The starting design is an antibody Fv modelled against the SseB protein N-terminal domain-containing protein from Kibdelosporangium.

Target: MVAAFRRATVYAERHDTAIPMRDYPAGQGLWLPVYSSLAEMARSLGRECAFFSLSGADLLDDLVPCLTRAHGRIIAVMLDPDSAHAMAFPPVRGIVPDDIAVSGGGR

Starting design: VH: EVKLEESGGGLVQPGGSMKLSCAASGFSSKRLIVDWVRQSPEKGLEWVAEIMLVLGLEAIHYAESVKGRFTVSRDDSKSSVYLQMNSLRAEDTGIYYCSGEGLEYWGQGTLVTVSA VL: QVVLTQSPGIMSASPGEKVTITCSASSSVDFMYWFQQKPGTSPKLWIYSTSNLASGVPARFRGSGSGTSYSLTISRMEAEDAATYYCQQTNDYTITFGGGTKLEIK

Co-folded model of the target and the binder:
């Protein structure tokens, strides 16, 4: 599952240099929505948006660590939110680099 | 393997300008994160500014105390990041560090003295 | 902006003593970072993401905490541990440091 995601191309929304993210309920972290296709993005958002694409590997190994540092918040990736095949990639060992992985039972 | 070396510090009068350089090497091709942090006996460690380039996305942020007076820039051909400091004040006096990879790597610092 | 308050500001410890340095945040943060600095040198990243030791940091160091309360602990003080320690956090791209704790050897 993670290996296939890492090889895939995903799409994310952007506002100029910002990347929109959502608070978890109760403010325990952020989730970053990404999409398997532009069609999935359009269906989920219901509007046009500026976007960019990247590999799942670049997302997990480079973008998520940088956003985590910049926001100071725990960030989980959510693939294709609002779909029947929605999938979460939490920031744990085996998904993100060990140096930014949350451990020992999370939050 | 990340290395940073600051230069350009010295004595300057209040209201003056100074440009600091950070020679930065050993970064991955996919990201560049450089922070300017200064230190004085009065205020301790104080973050000044950051430039972050990740997968072609660039973000630059400043501490409130320096917004409008300081500007960060980069020159990829020289592997350098710069801090342009204008309208300098006595409280800007301190040792200026450039730091890389989210404050993981630090240069040796360059002294900036703002005094009449 | 998140204000970090370190306690104590200065302390002494004998070799072998347990040392605890605290860092209180004005609002909740998810991650705390710690730096060690000795006179005439640059700060060194010591503990990252609350509890992970940076490369080369001795195992006697431990970081812990959550929310607004974080600590750095040395299980057994050694002379080389005498230094100033700073906590640091980031909130929405804004980085702040604590005021520092100067740890001296008796």

Computed structures and predicted outcomes, rather than experiments, underlie everything said here. Numbering runs sequentially along each chain instead of following an antibody scheme. Binder residues are marked heavy or light, and all others belong to the target.

The Fv sits along a helical stretch running from D58 to H71 and the loop that follows. At one end, heavy K30 and heavy R31 of CDR-H1 form salt bridges with D58 and D62. From CDR-H2, heavy V54 rests against L63 and C66, heavy L55 against D58, and heavy L57 against F52. At the other end, CDR-L3 meets A70 and H71: light D92 and light Y93 make backbone hydrogen bonds there, and light T90 touches A70. In CDR-L1, light F31 lies across T68, G72, R73 and I74, while light D30 pairs with R73 and hydrogen-bonds to the I74 backbone. Light Y48, in the framework, reaches D99. Each trial is compared with the parent, meaning the best design so far.

Trial 1 combines light D30P and light F31I, and the predicted outcome for target engagement is a loss. Proline touches Q28 and R73, but cannot supply the aspartate's salt bridge or its hydrogen bond to the I74 backbone. Isoleucine keeps G72 and R73 while losing T68 and I74. Heavy I33 and heavy M52 gain contact with C66, apparently too little to compensate. Either swap could be responsible, and neither is kept.

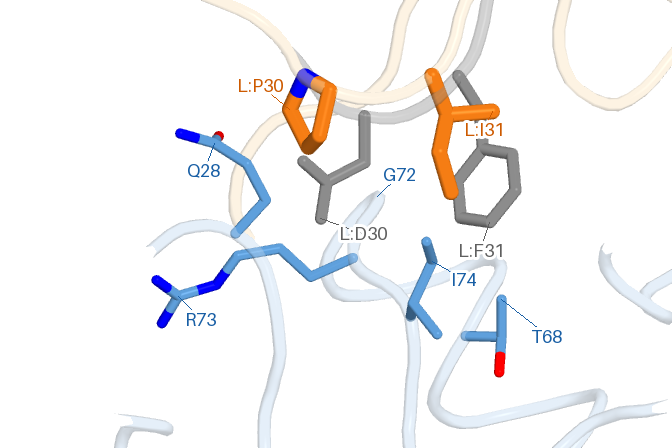
Light D30P and light F31I beside target Q28, T68, G72, R73 and I74, with old side chains in gray, new ones in orange and target residues in blue. Here and below, any dashes link polar atoms that lie close in one sampled model; some don't hold up in repeat predictions, and the text doesn't count them.

In trial 2, the heavy L103W variant shows sharply reduced predicted binding. This CDR-H3 leucine only grazes R69, and with tryptophan there the complex can no longer be modelled reliably. The indole may be too bulky for the space, though there are no trustworthy contacts to confirm that. Leucine stays.

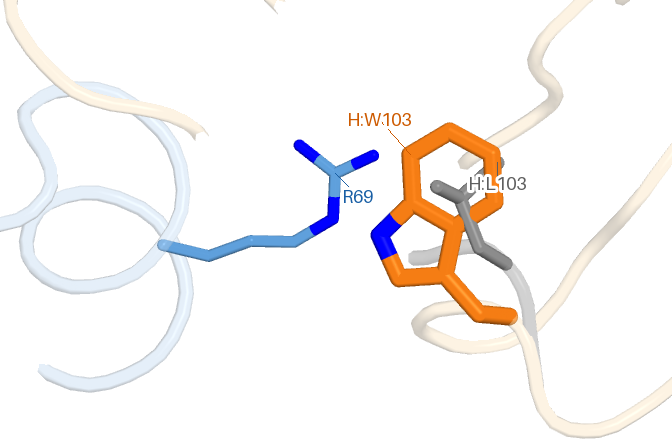
Heavy L103W, laid onto the parent's pose, near target R69.

Trial 3 introduces light Y48K, and the modelled complex is likely about as tight as the parent's. The tyrosine's packing against D99 becomes a lysine salt bridge. A charge pair at the edge of an interface has to compete with water, so it may be worth no more than the ring contact it replaces. The swap is not carried forward.

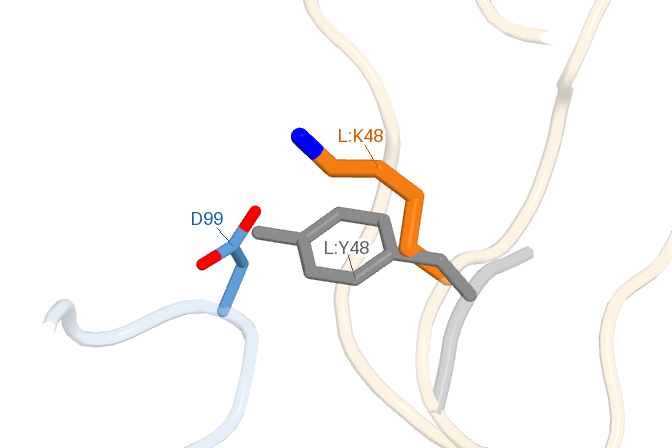
Light Y48K next to target D99.

Adding heavy L57K and light F31L in trial 4 is expected to make binding much weaker. The lysine trades a hydrophobic contact with F52 for a position near R14, where like charges repel. The leucine retains only I74 from the surface the phenylalanine covered. The pose shifts, pulling heavy R31 off D62 and heavy V54 off L63 and C66. Both swaps look unfavorable, but their shares cannot be separated, and both are dropped.

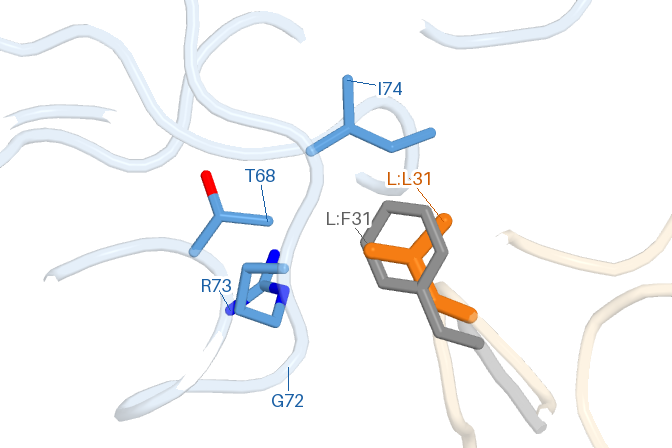
Light F31L with target T68, G72, R73 and I74.

Given light F31S alone, as in trial 5, the binder is predicted to bind far worse. No dependable pose emerges, and this time the loss belongs to a single position. A flat ring suits the surface from T68 to I74, where G72 has no side chain to hold it off the backbone. Serine presumably leaves that patch uncovered, so the parent stands.

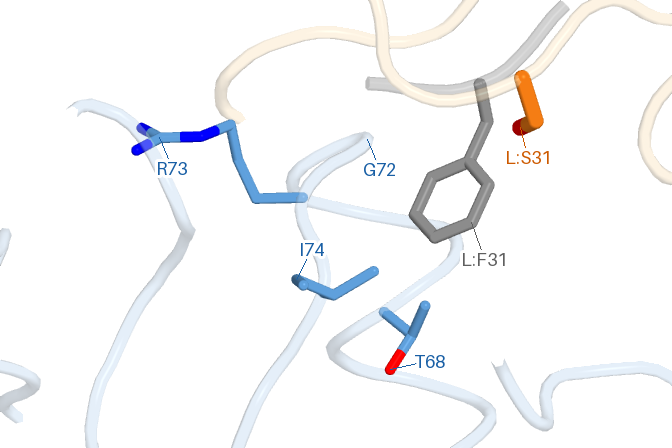
Light F31S with target T68, G72, R73 and I74.

Trial 6 makes heavy G102Q, with essentially no change in predicted engagement. The glycine hardly reaches R69, whereas glutamine lies against it and hydrogen-bonds to the C66 backbone. Meanwhile heavy K30 loses its packing against D62. That loss, or the cost of ordering a flexible side chain, may cancel the gain, and the swap is set aside.

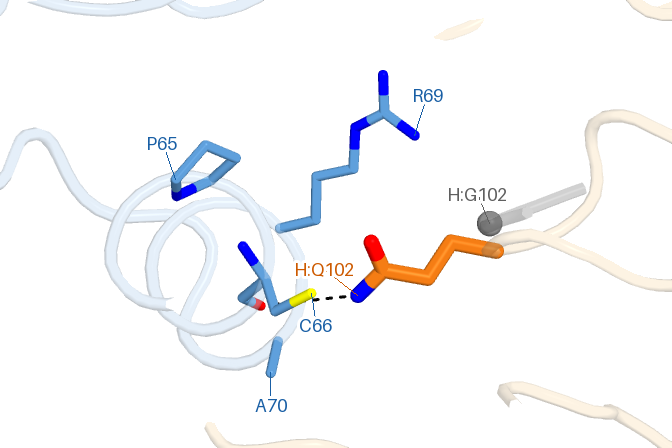
Heavy G102Q among target P65, C66, R69 and A70.

The light D30Q variant of trial 7 shows improved binding in the prediction. Glutamine gives up the salt bridge with R73 but still lies against that arginine, keeps a hydrogen bond to the I74 backbone, and adds one to the Q28 backbone. Being longer, and able to donate as well as accept hydrogen bonds, it seems better suited to linking these separate segments of the target. This becomes the parent.

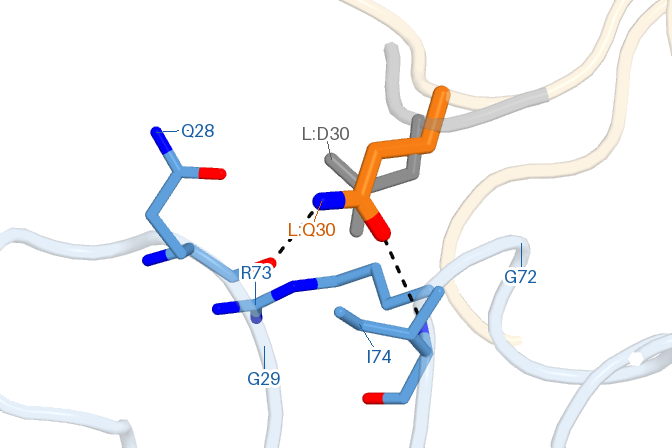
Light D30Q among target Q28, G29, G72, R73 and I74.

With heavy K30I and light Y93N in trial 8, the complex is predicted to be far looser than the parent's. The model finds no convincing placement, so we can only reason from what is removed: the lysine that pairs with D58 and leans on D62, and the ring that covers A70 and H71. Opposite ends of the interface change together, so neither swap can be singled out. Both are discarded.

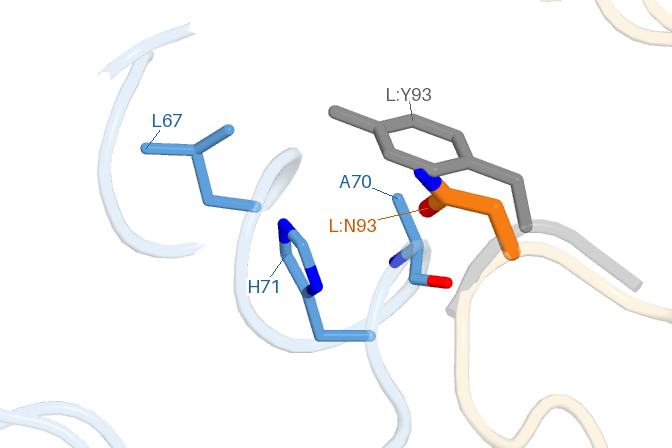
Light Y93N, laid onto the parent's pose, near target L67, A70 and H71.

Adding heavy M52W in trial 9 is expected to tighten binding. The methionine in CDR-H2 only brushes C66 and A70, while tryptophan sits firmly against both and against L67. These residues form a nonpolar face of the helix, which the broad indole plausibly fills better. Heavy L55 also gains L63, and light D92 gains a backbone hydrogen bond with A70, although a salt bridge between heavy E50 and R69 is lost. The tryptophan joins light Q30 in the new parent.

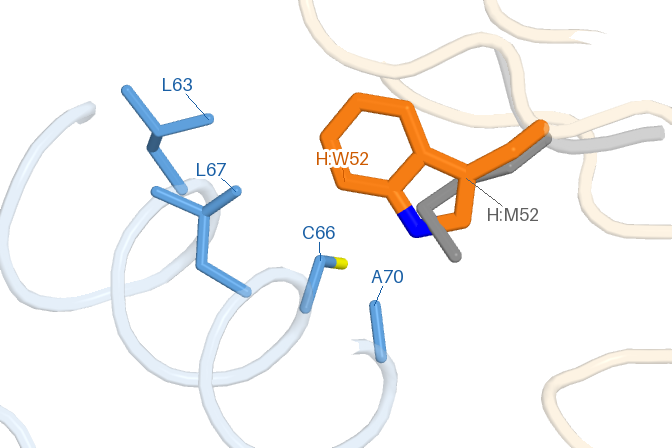
Heavy M52W against target L63, C66, L67 and A70.

If that parent is given light Y93I, in trial 10, it is predicted to bind much worse. Isoleucine preserves the backbone hydrogen bond and packing at A70 but loses H71. Next door, light D92 loses its backbone bond with A70 and a hydrogen bond to H71. The tyrosine seems both to cover the histidine and to hold CDR-L3 in register, which a shorter, branched side chain does poorly. Tyrosine is retained.

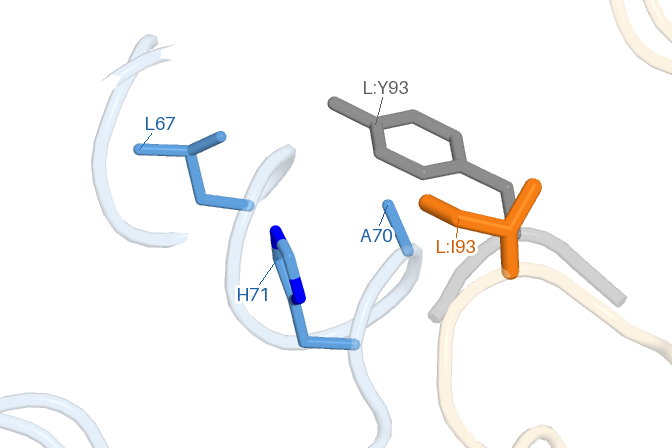
Light Y93I near target L67, A70 and H71.

Trial 11 makes heavy L57D, and the predicted outcome is a large loss. In the current parent the leucine nestles among R14, I19, F52 and L63, and with aspartate the complex has no well-defined pose. One might expect an acid to suit R14, but the rest of the pocket is hydrophobic, and burying a short carboxylate there is probably costly. The swap is rejected.

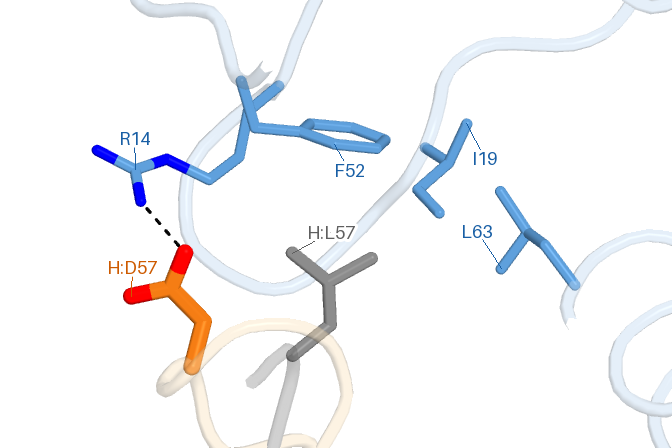
Heavy L57D with target R14, I19, F52 and L63.

In trial 12, the heavy G102T variant shows about the same predicted binding as the parent. Threonine makes fuller contact with R69 than glycine does, as glutamine did earlier. Simply touching that arginine appears to earn little, and glycine stays.

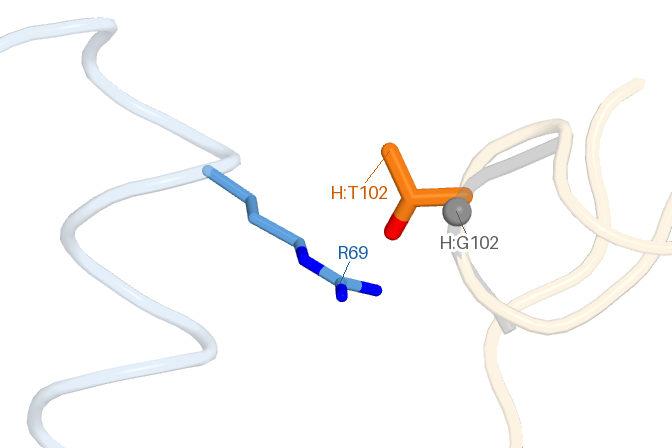
Heavy G102T beside target R69.

Trial 13 pairs heavy L57Q with light N91L, and the modelled complex is likely no tighter or looser than the parent's. Glutamine holds on to R14, I19 and F52 and hydrogen-bonds to R14, though it loses L63. The heavy E58 backbone also bonds to R14. In CDR-L3, an asparagine that skims A70 and H71 becomes a leucine against R73. The pocket may accept a neutral polar side chain more readily than a charged one, but the two swaps could be offsetting each other. Neither is kept.

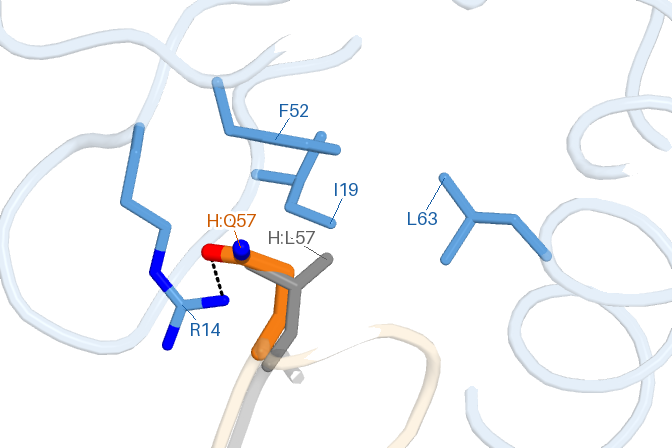
Heavy L57Q with target R14, I19, F52 and L63.

Adding heavy G102P and light S49N in trial 14 is expected to strengthen binding. Proline settles against R69, and in CDR-L2 the asparagine hydrogen-bonds to the D99 backbone just as serine did. The larger change is around R69, which now touches light Y33 and hydrogen-bonds to light Q88 and light T90. Perhaps proline stiffens CDR-H3 and helps seat the arginine in a way that glutamine and threonine did not. Neither swap is tested alone, however, so the credit goes to the pair, and both enter the parent.

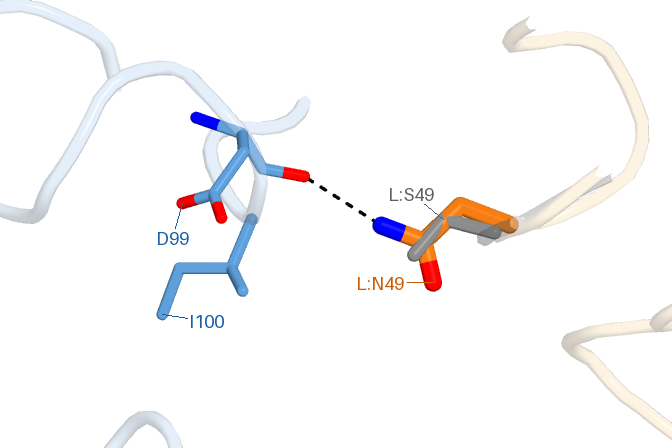
Light S49N beside target D99 and I100.

With heavy V54Y and light Q30T, in trial 15, the binder is predicted to bind worse. Tyrosine keeps L63 and gains packing and a hydrogen bond at D62, but gives up the valine's contact with C66. It may also crowd its neighbors, since heavy L55 leaves D58 and L63, and heavy K30 stops leaning on D62. Threonine touches only I74, apparently too short for the backbone bonds that glutamine now makes with G27, Q28 and I74. Either could explain the decline, and the parent is unchanged.

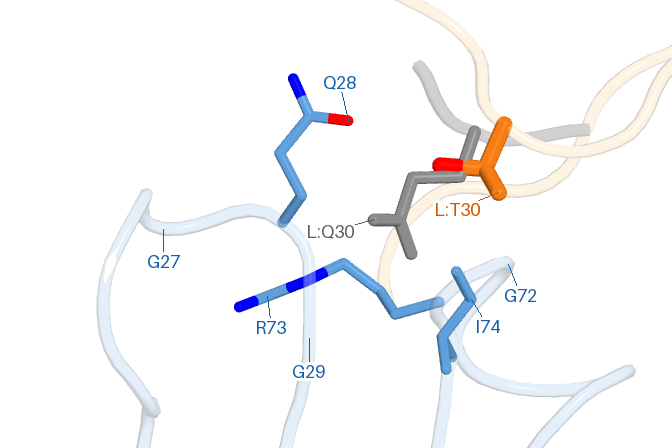
Light Q30T among target G27, Q28, G29, G72, R73 and I74.

Trial 16 combines heavy L103R and light F31E, and the predicted outcome is a loss of engagement. Neither new side chain makes a lasting contact with the target. The arginine replaces a leucine close to R69, where more positive charge may be unwelcome, and the glutamate forfeits the ring's coverage of T68 to I74 without pairing with R73. Light Q30 loses its bond to the I74 backbone, and light Q88 and light T90 release R69. The damage cannot be assigned to one swap, and both are dropped.

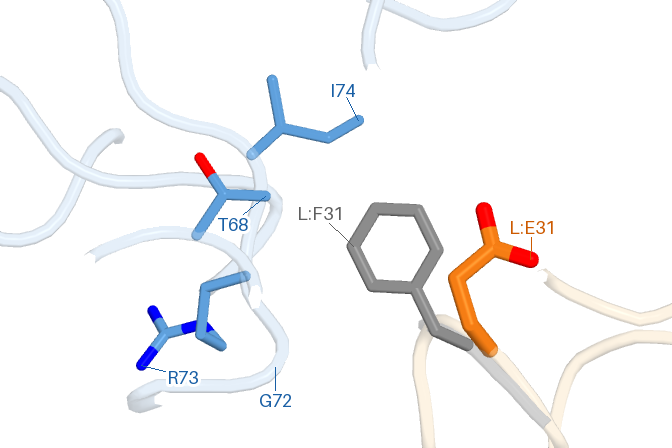
Light F31E with target T68, G72, R73 and I74.

The best design is therefore the one from trial 14, carrying light D30Q, heavy M52W, heavy G102P and light S49N. Its interface is modelled with confidence, and it is predicted to bind far better than the start.

Final design: VH: EVKLEESGGGLVQPGGSMKLSCAASGFSSKRLIVDWVRQSPEKGLEWVAEIWLVLGLEAIHYAESVKGRFTVSRDDSKSSVYLQMNSLRAEDTGIYYCSGEPLEYWGQGTLVTVSA VL: QVVLTQSPGIMSASPGEKVTITCSASSSVQFMYWFQQKPGTSPKLWIYNTSNLASGVPARFRGSGSGTSYSLTISRMEAEDAATYYCQQTNDYTITFGGGTKLEIK

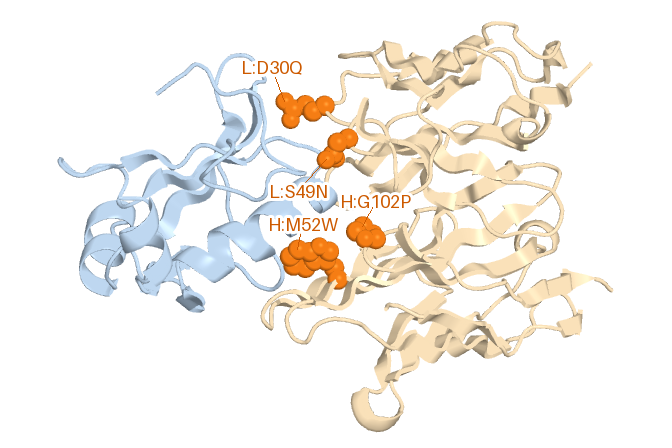
The whole final complex, with the target in pale blue, the binder in pale orange and the side chains that differ from the start as orange spheres.

For this target, the predictions favor a binder that follows the chemistry along the helix. The best design meets D58 and D62 with the positive charges of heavy K30 and heavy R31. It covers the nonpolar face of L63, C66, L67 and A70 with a large aromatic at heavy 52, supported by heavy I33, heavy V54 and heavy L55, while heavy L57 fills the pocket by I19 and F52. R69 is held among heavy P102, light Y33, light Q88 and light T90, an arrangement that appears when the proline and light N49 arrive together. Beyond it, the predictions favor rings at light 93, over A70 and H71, and at light 31, over T68 to I74, with a long neutral amide at light 30 to reach the backbone of G27, Q28 and I74.

They argue against replacing either ring with a smaller side chain, putting charge at heavy 57, or forcing tryptophan into heavy 103. An extra salt bridge at D99, or a lone new contact with R69, brings no predicted gain.